# Designing a minibinder against a MerR family regulator

The target is a MerR family transcriptional regulator from Alphaproteobacteria, or possibly one domain of it. The site is largely helical, with a series of hydrophobic side chains bordered by charged ones and interrupted by a short loop.

Target sequence: MITLDDLVHRHQRLTVTRIEAWIERGLLRPVDVQGAAQGGDLCCGFTPVDAARVSLLYELSEDLSFDDESLETVVDLIDQVHGLRHQIGTLAQAIAQQSEDVQRAIAAAVKTIEAGRR

Starting binder, 93 residues: RRRSPEEAEERRRRLLREFLRDVLRALVEAPRRQLRKIRDGEPYDPEENEEETVSRIRELLGAYMSAAGVGEEDKEALRRFADAFIDYYRASA

Modelled complex:
């Protein structure tokens, strides 16, 4: 689990105030640390995904001068792309677990459906 | 003559916006490759698909860093930008 202090020290111009603003806007969502939560902010932690997200938010905001509204829009779309990537991977894995006959039937059905959309 | 810091910053911003556009295209292509494999009944390999996307971003980085008029500060900014996208892409897997 990665702390707020760890995130701040990763980037030269990143501040606690900046991270807190991103949390308030929903750009970053910390998680409670198991066994340390007492209903306060003292127990908040960040996953490796969140740490990488902070680096992305930082680079987008610093060098591209995106305002917060534009930053929200771009990052939301990037997150949707990654979400779709994950969903498609899950579906592909589920298909790969089926018999070879079922897999062939699925591929044939997809081709038939695509041909009908012309 | 020496260009103002504001002019250098604006040029870098335009460069990075062009780079961002190309990186986003590479990210969108990743799920499209997966869908094409499902359609064609081909085996799914998430590690291969991830590495192809990372490789494409690094190719873009190399092309941008090699362009005429790209200074060392511009190259460092491109590198940091590419690394942030690659790190987020891998962590989001």
């Amino acid at each position: 689990m990665i702390t707020l202090d760890d995130l701040v020290h990763r980037h030269q111009r990143l501040t606690v105030t900046r991270i807190e603003a991103w949390i308030e806007r929903g750009l970053l969502r910390p998680v409670d640390v198991q066994g340390a939560a007492q209903g306060g902010d003292l127990c908040c932690g960040f996953t490796p995904v969140d740490a990488a997200r902070v680096s992305l938010l930082y680079e987008l905001s610093e060098d591209l001068s995106f305002d917060d509204e534009s930053l929200e829009t771009v990052v939301d779309l990037i997150d949707q792309v990654h979400g779709l990537r994950h969903q498609i991977g899950t579906l592909a894995q589920a298909i790969a677990q089926q018999s070879e006959d079922v897999q062939r039937a699925i591929a044939a059905a997809v081709k038939t459906i695509e041909a009908g959309r012309r | 003559r020496r260009r103002s810091p504001e002019e250098a910053e604006e040029r870098r911003r335009r460069l990075l916006r062009e780079f961002l556009r190309d990186v986003l295209r590479a990210l969108v292509e990743a799920p499209r490759r997966q869908l094409r494999k499902i359609r064609d009944g081909e085996p799914y390999d998430p590690e291969e698909n991830e590495e192809e996307t990372v490789s494409r971003i690094r190719e873009l980085l190399g092309a941008y860093m090699s362009a005429a008029g790209v200074g060392e500060e511009d190259k460092e900014a491109l590198r940091r930008f590419a690394d942030a996208f690659i790190d987020y892409y891998r962590a989001s897997a």

The binder's first helix runs from the target's Leu64 and Phe66 toward Ile88 and Ile95, while its third helix lies along Leu56, Glu59 and His82. All structures and binding outcomes here are computed predictions, not measurements. Each variant is compared with the template, the highest-scoring design up to that point. Substitutions are always in the binder.

## 1. Leu35→Val

Leu35, in the first helix, rests against the target's Ile88. With valine there, the variant scores level with the template and is not kept. Val35 still reaches Ile88, so a shorter hydrophobic side chain appears sufficient. Nearby, binder Arg39 gains a salt bridge to target Glu114, with no net benefit.

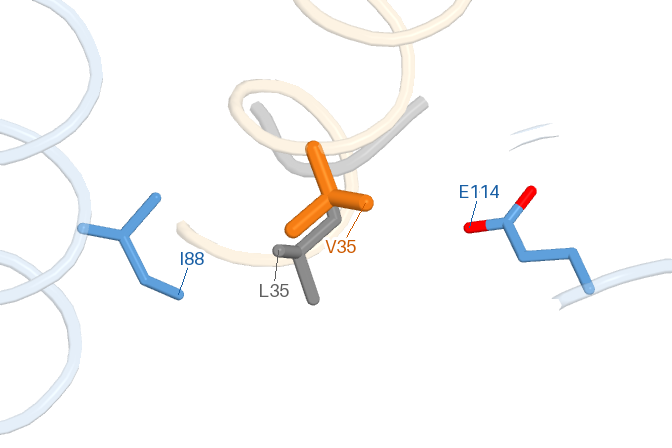
Leu35→Val beside target Ile88 and Glu114, with the old side chain gray, the new one orange and target residues blue. These views use one predicted model apiece and draw its polar contacts as dashes; only those that persist from model to model count as bonds in the text.

## 2. Ala84→Gly

Ala84, in the third helix, fits against the target's Leu56 and Glu59. The glycine variant scores far below the template. Gly84 makes no consistent contact with the target. Removing the methyl group probably leaves a gap, and glycine's flexibility may also weaken the helix.

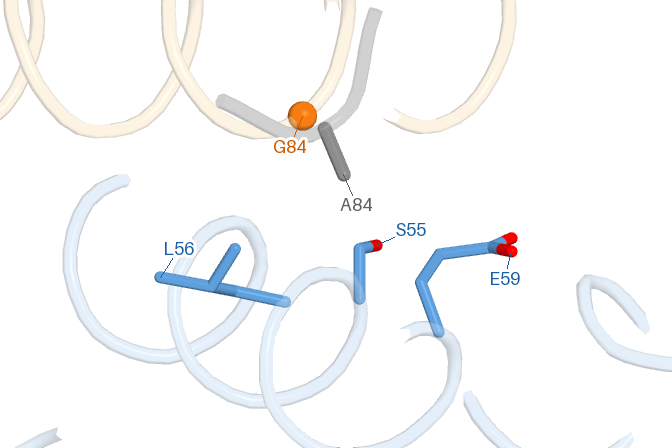
Ala84→Gly with target Ser55, Leu56 and Glu59.

## 3. Glu50→Phe

Glu50, in the second helix, forms a salt bridge with the target's Arg85. Phenylalanine leaves the score about where it was, and the template stays. The ring finds no lasting partner, while binder Pro31 gains contact with Arg85. The salt bridge seems dispensable, as exposed ion pairs often are.

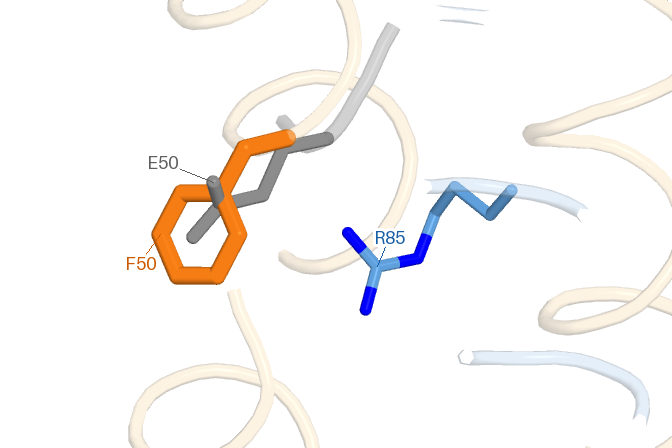
Glu50→Phe with target Arg85.

## 4. Ile38→Met

Ile38, late in the first helix, touches the target's Ala92 and Ile95. This variant scores on a par with the template and is set aside. Methionine keeps Ala92 and trades Ile95 for Leu91, apparently an even exchange of hydrophobic contacts.

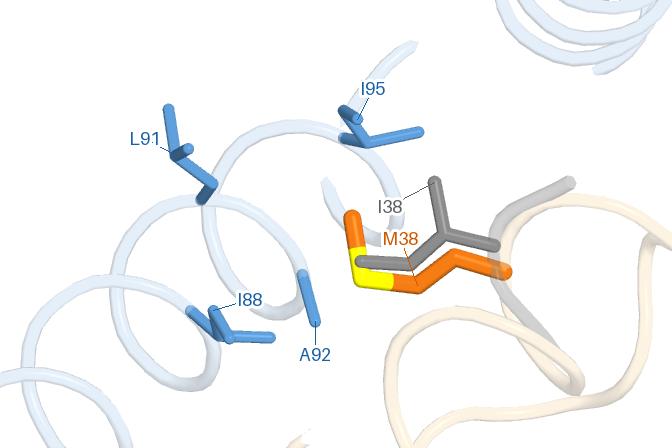
Ile38→Met among target Ile88, Leu91, Ala92 and Ile95.

## 5. Arg17→His

Arg17, in the first helix, lies against the target's Leu64 and hydrogen-bonds to its backbone. Histidine scores much the same, so arginine remains. The shorter His17 only grazes Leu64, which suggests that the hydrogen bond contributes little.

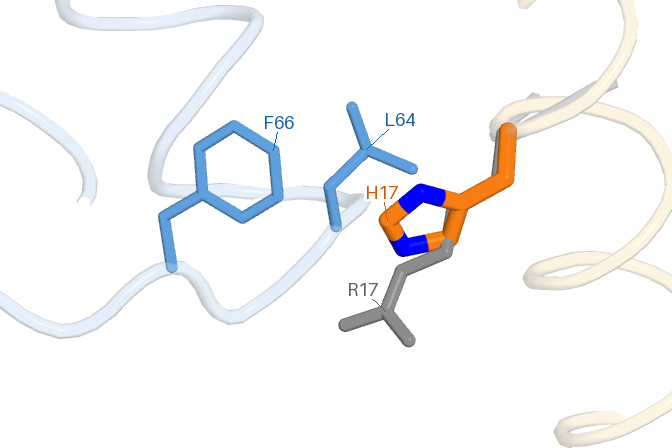
Arg17→His with target Leu64 and Phe66.

## 6. Leu20→Trp

Leu20, also in the first helix, meets the target's Leu60 and Phe66. Tryptophan scores below the template. It reaches Leu60, Leu64, Val74 and Ile78, but no longer Phe66. Binder Arg13 and Leu16 lose their packing with Leu64, so the bulky ring may gain its contacts by crowding out its neighbors.

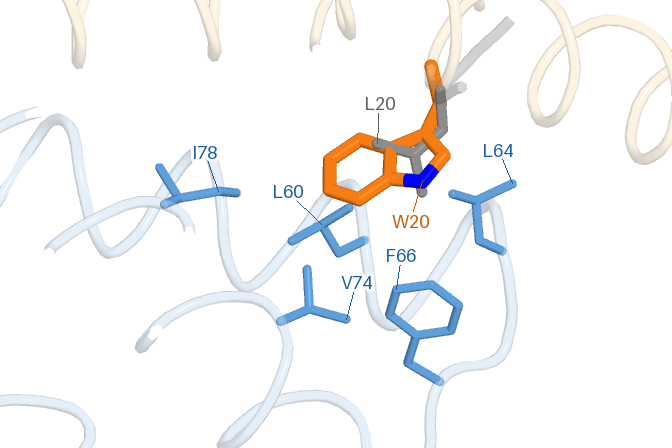
Leu20→Trp among target Leu60, Leu64, Phe66, Val74 and Ile78.

## 7. Ala91→Leu

Ala91, near the end of the third helix, contacts the target's Val49. The score is essentially unchanged with leucine, which is not retained. Leu91 adds a contact with target Pro48, so this edge of the site seems to offer room but little reward for filling it.

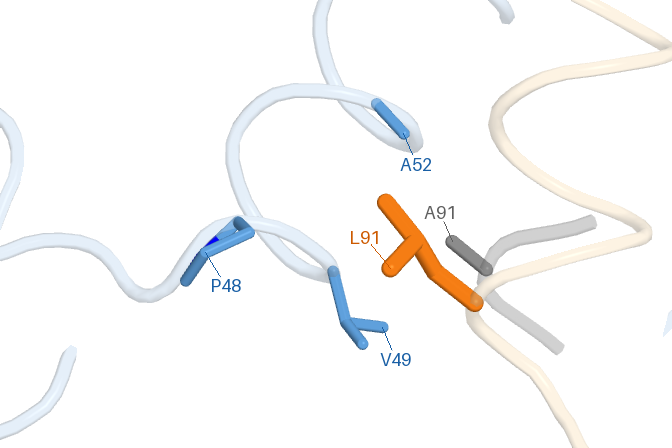
Ala91→Leu with target Pro48, Val49 and Ala52.

## 8. Arg13→Asn

Arg13, in the first helix, leans on the target's Leu64 and Ser65 and hydrogen-bonds to Ser65. Asparagine scores about even with the template, which stands. Asn13 bonds instead to the backbone of target Asp63 and Leu64, plausibly replacing one set of polar contacts with an equivalent one.

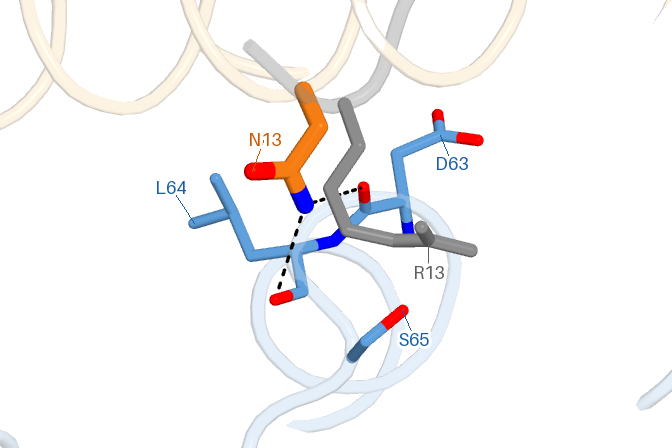
Arg13→Asn with target Asp63, Leu64 and Ser65.

## 9. Ala84→Val

Valine replaces the alanine that sits against the target's Leu56 and Glu59. It scores neither above nor below the template, and alanine stays. Val84 keeps both contacts and adds target Ser55. Together with the glycine result, this suggests that the position needs a side chain and that a methyl group is enough.

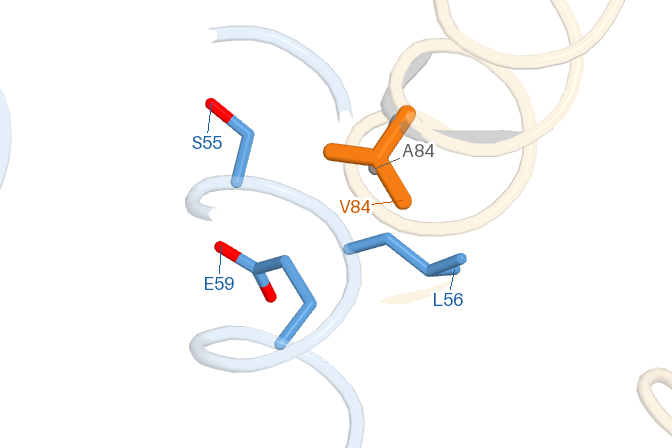
Ala84→Val with target Ser55, Leu56 and Glu59.

## 10. Tyr88→Ile

Tyr88, in the third helix, nestles among the target's Ala52, Arg53, Leu56, Ile78 and His82, hydrogen-bonding to Arg53 and Asp79. With isoleucine, the design scores far below the template. Ile88 loses both hydrogen bonds and the Ile78 contact, and binder Arg17 and Leu20 also lose contacts. The pocket probably needs tyrosine's reach, its hydroxyl, or both.

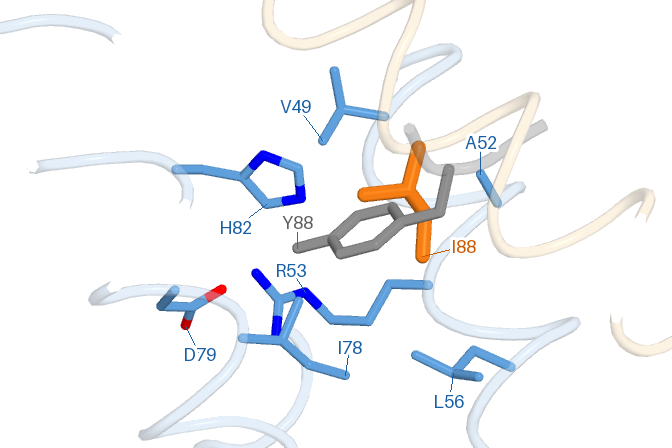
Tyr88→Ile among target Ala52, Arg53, Leu56, Ile78, Asp79 and His82.

## 11. Arg13→Ile/Pro31→Val/Arg39→Ala

All three positions are in the first helix. Arg13 engages the target's Leu64 and Ser65, Pro31 brushes Arg85 and Ile88, and Arg39 lies against Val110 and Glu114. The combination scores above the template and replaces it.

Ile13 touches Ser65 without a hydrogen bond, while Val31 and Ala39 make only glancing contacts. Binder Arg17 gains contact with target Ser65 and Phe66, and Leu20 with Leu64. Removing a proline may steady the helix, but no substitution can be credited individually.

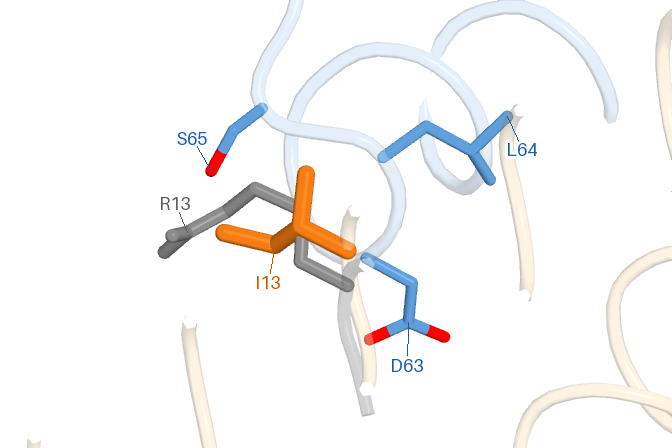
Arg13→Ile with target Asp63, Leu64 and Ser65.

## 12. Ala93→Leu

Ala93, the binder's last residue, skims the target's Arg85 and His86. Leucine scores alongside the new template and is not adopted. It settles against Arg85, but binder Tyr89 and Ser92 lose backbone hydrogen bonds to Arg85 and His86, which may cancel any gain.

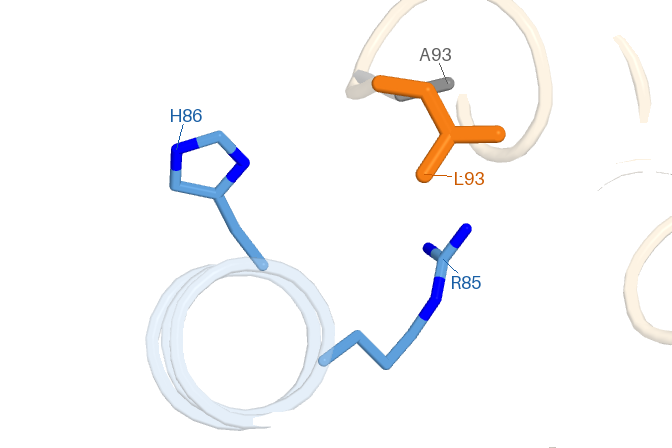
Ala93→Leu with target Arg85 and His86.

## 13. Glu9→Arg/Phe85→Asn/Ala93→Leu

Glu9, early in the first helix, has no regular target partner. Phe85, in the third helix, presses on the target's Leu56, and Ala93 is close to Arg85 and His86. This variant scores far below the template.

Arg9 also finds no partner, Asn85 scarcely reaches Leu56, and Leu93 again meets Arg85. Since Ala93→Leu was neutral alone, the other two substitutions are the suspects. Putting a small polar amide against a leucine is the likelier cause, though it is not tested separately.

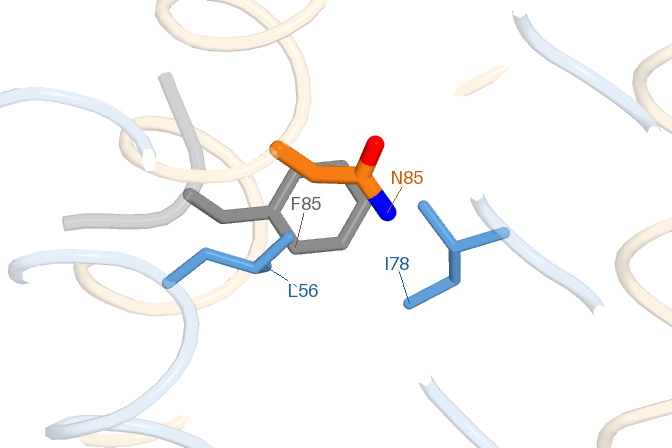
Phe85→Asn with target Leu56 and Ile78.

## 14. Leu24→Ile

Leu24, midway along the first helix, contacts the target's Ile78. The isoleucine variant scores above the template and is carried forward.

The binder settles into a different position, with Ile24 against target Val81 and Leu84. Binder Glu9 now hydrogen-bonds to target Ser70 and the backbone of Asp67, while Leu16 leaves Asp63 and Leu64. Isoleucine branches closer to the backbone than leucine and may favor this new seating, so the gain probably reflects the whole rearrangement.

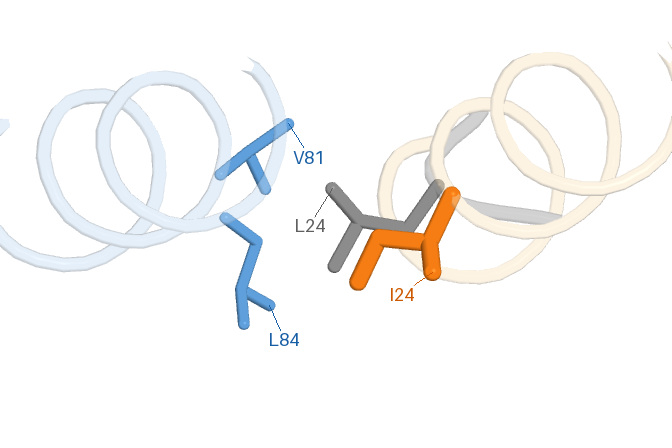
Leu24→Ile with target Val81 and Leu84, the old binder superimposed on the new pose.

## 15. Arg17→Lys/Arg32→Tyr/Ala39→Met

In the current template's first helix, Arg17 lies against the target's Leu77, Arg32 forms a salt bridge with Glu114, and Ala39 lightly touches Ala107. Together, the substitutions score below the template.

The binder moves again. Lys17 meets Leu64 and Phe66, Met39 meets Val110, and Tyr32 loses the salt bridge without replacing it. Glu9's hydrogen bonds disappear, and Leu16 returns to Asp63 and Leu64. This partial return to the earlier arrangement may explain the drop, but the individual effects cannot be separated.

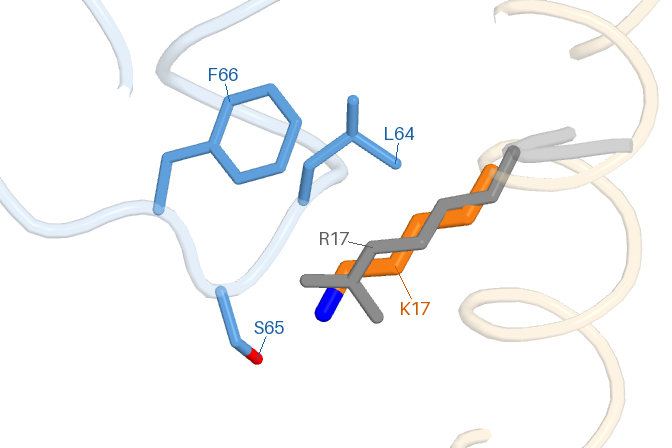
Arg17→Lys with target Leu64, Ser65 and Phe66, the old binder superimposed on the new pose.

## 16. Glu9→Asp

Glu9 hydrogen-bonds to the target's Ser70 and the backbone of Asp67, despite lying near Asp67's negative charge. Aspartate scores below the template. Asp9 loses both bonds but stays close to that charge. One methylene shorter, it seems to keep the repulsion without the compensating contacts.

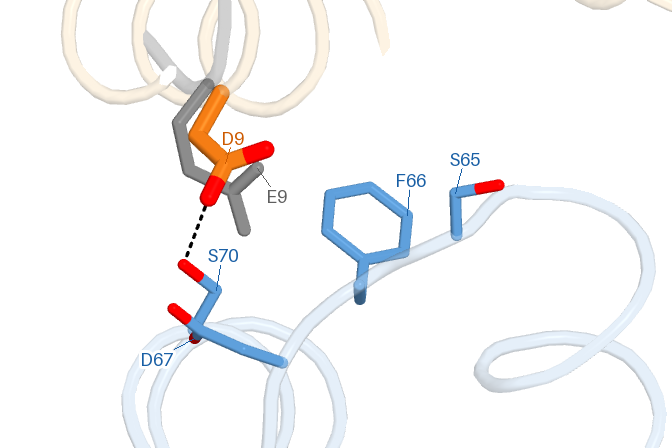
Glu9→Asp with target Ser65, Phe66, Asp67 and Ser70.

## The final design

The best design is variant 14, which carries Arg13→Ile/Leu24→Ile/Pro31→Val/Arg39→Ala. It scores far above the starting binder, and its interface is predicted with confidence.

Final sequence: RRRSPEEAEERRIRLLREFLRDVIRALVEAVRRQLRKIADGEPYDPEENEEETVSRIRELLGAYMSAAGVGEEDKEALRRFADAFIDYYRASA

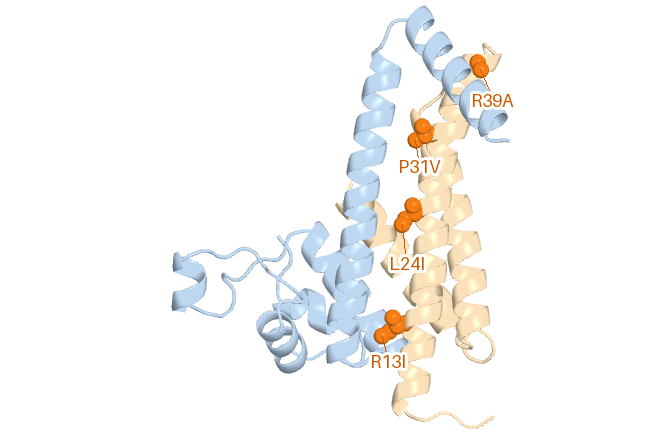
The whole final complex, with the target pale blue, the binder pale orange and side chains that differ from the start as orange spheres.

## What this target wants

The predictions favor keeping the binder's third helix closely fitted around the target's Leu56. That means tyrosine at 88 to reach Ile78 and hydrogen-bond to Arg53, alanine or valine at 84, and probably a large hydrophobic residue at 85. Binder Phe81 and Arg80 complete this face, the latter pairing with target Glu59 and Asp63, though neither is varied.

On the first helix, the predictions favor medium-sized hydrophobic side chains: Leu20 against target Leu77, Ile78 and Val81, and Ile24 against Val81 and Leu84. Ile13, Val31 and Ala39 are supported as a group. In the final pose, position 9 prefers glutamate's reach toward target Ser70 and the Asp67 backbone.

The substitutions to avoid are glycine at 84, isoleucine at 88, tryptophan at 20, aspartate at 9 and probably asparagine at 85. Positions 35, 38, 50, 91 and 93 look tolerant, but they are tested only before the binder repositions. Extra contacts at the edges of the site bring no predicted gain by themselves.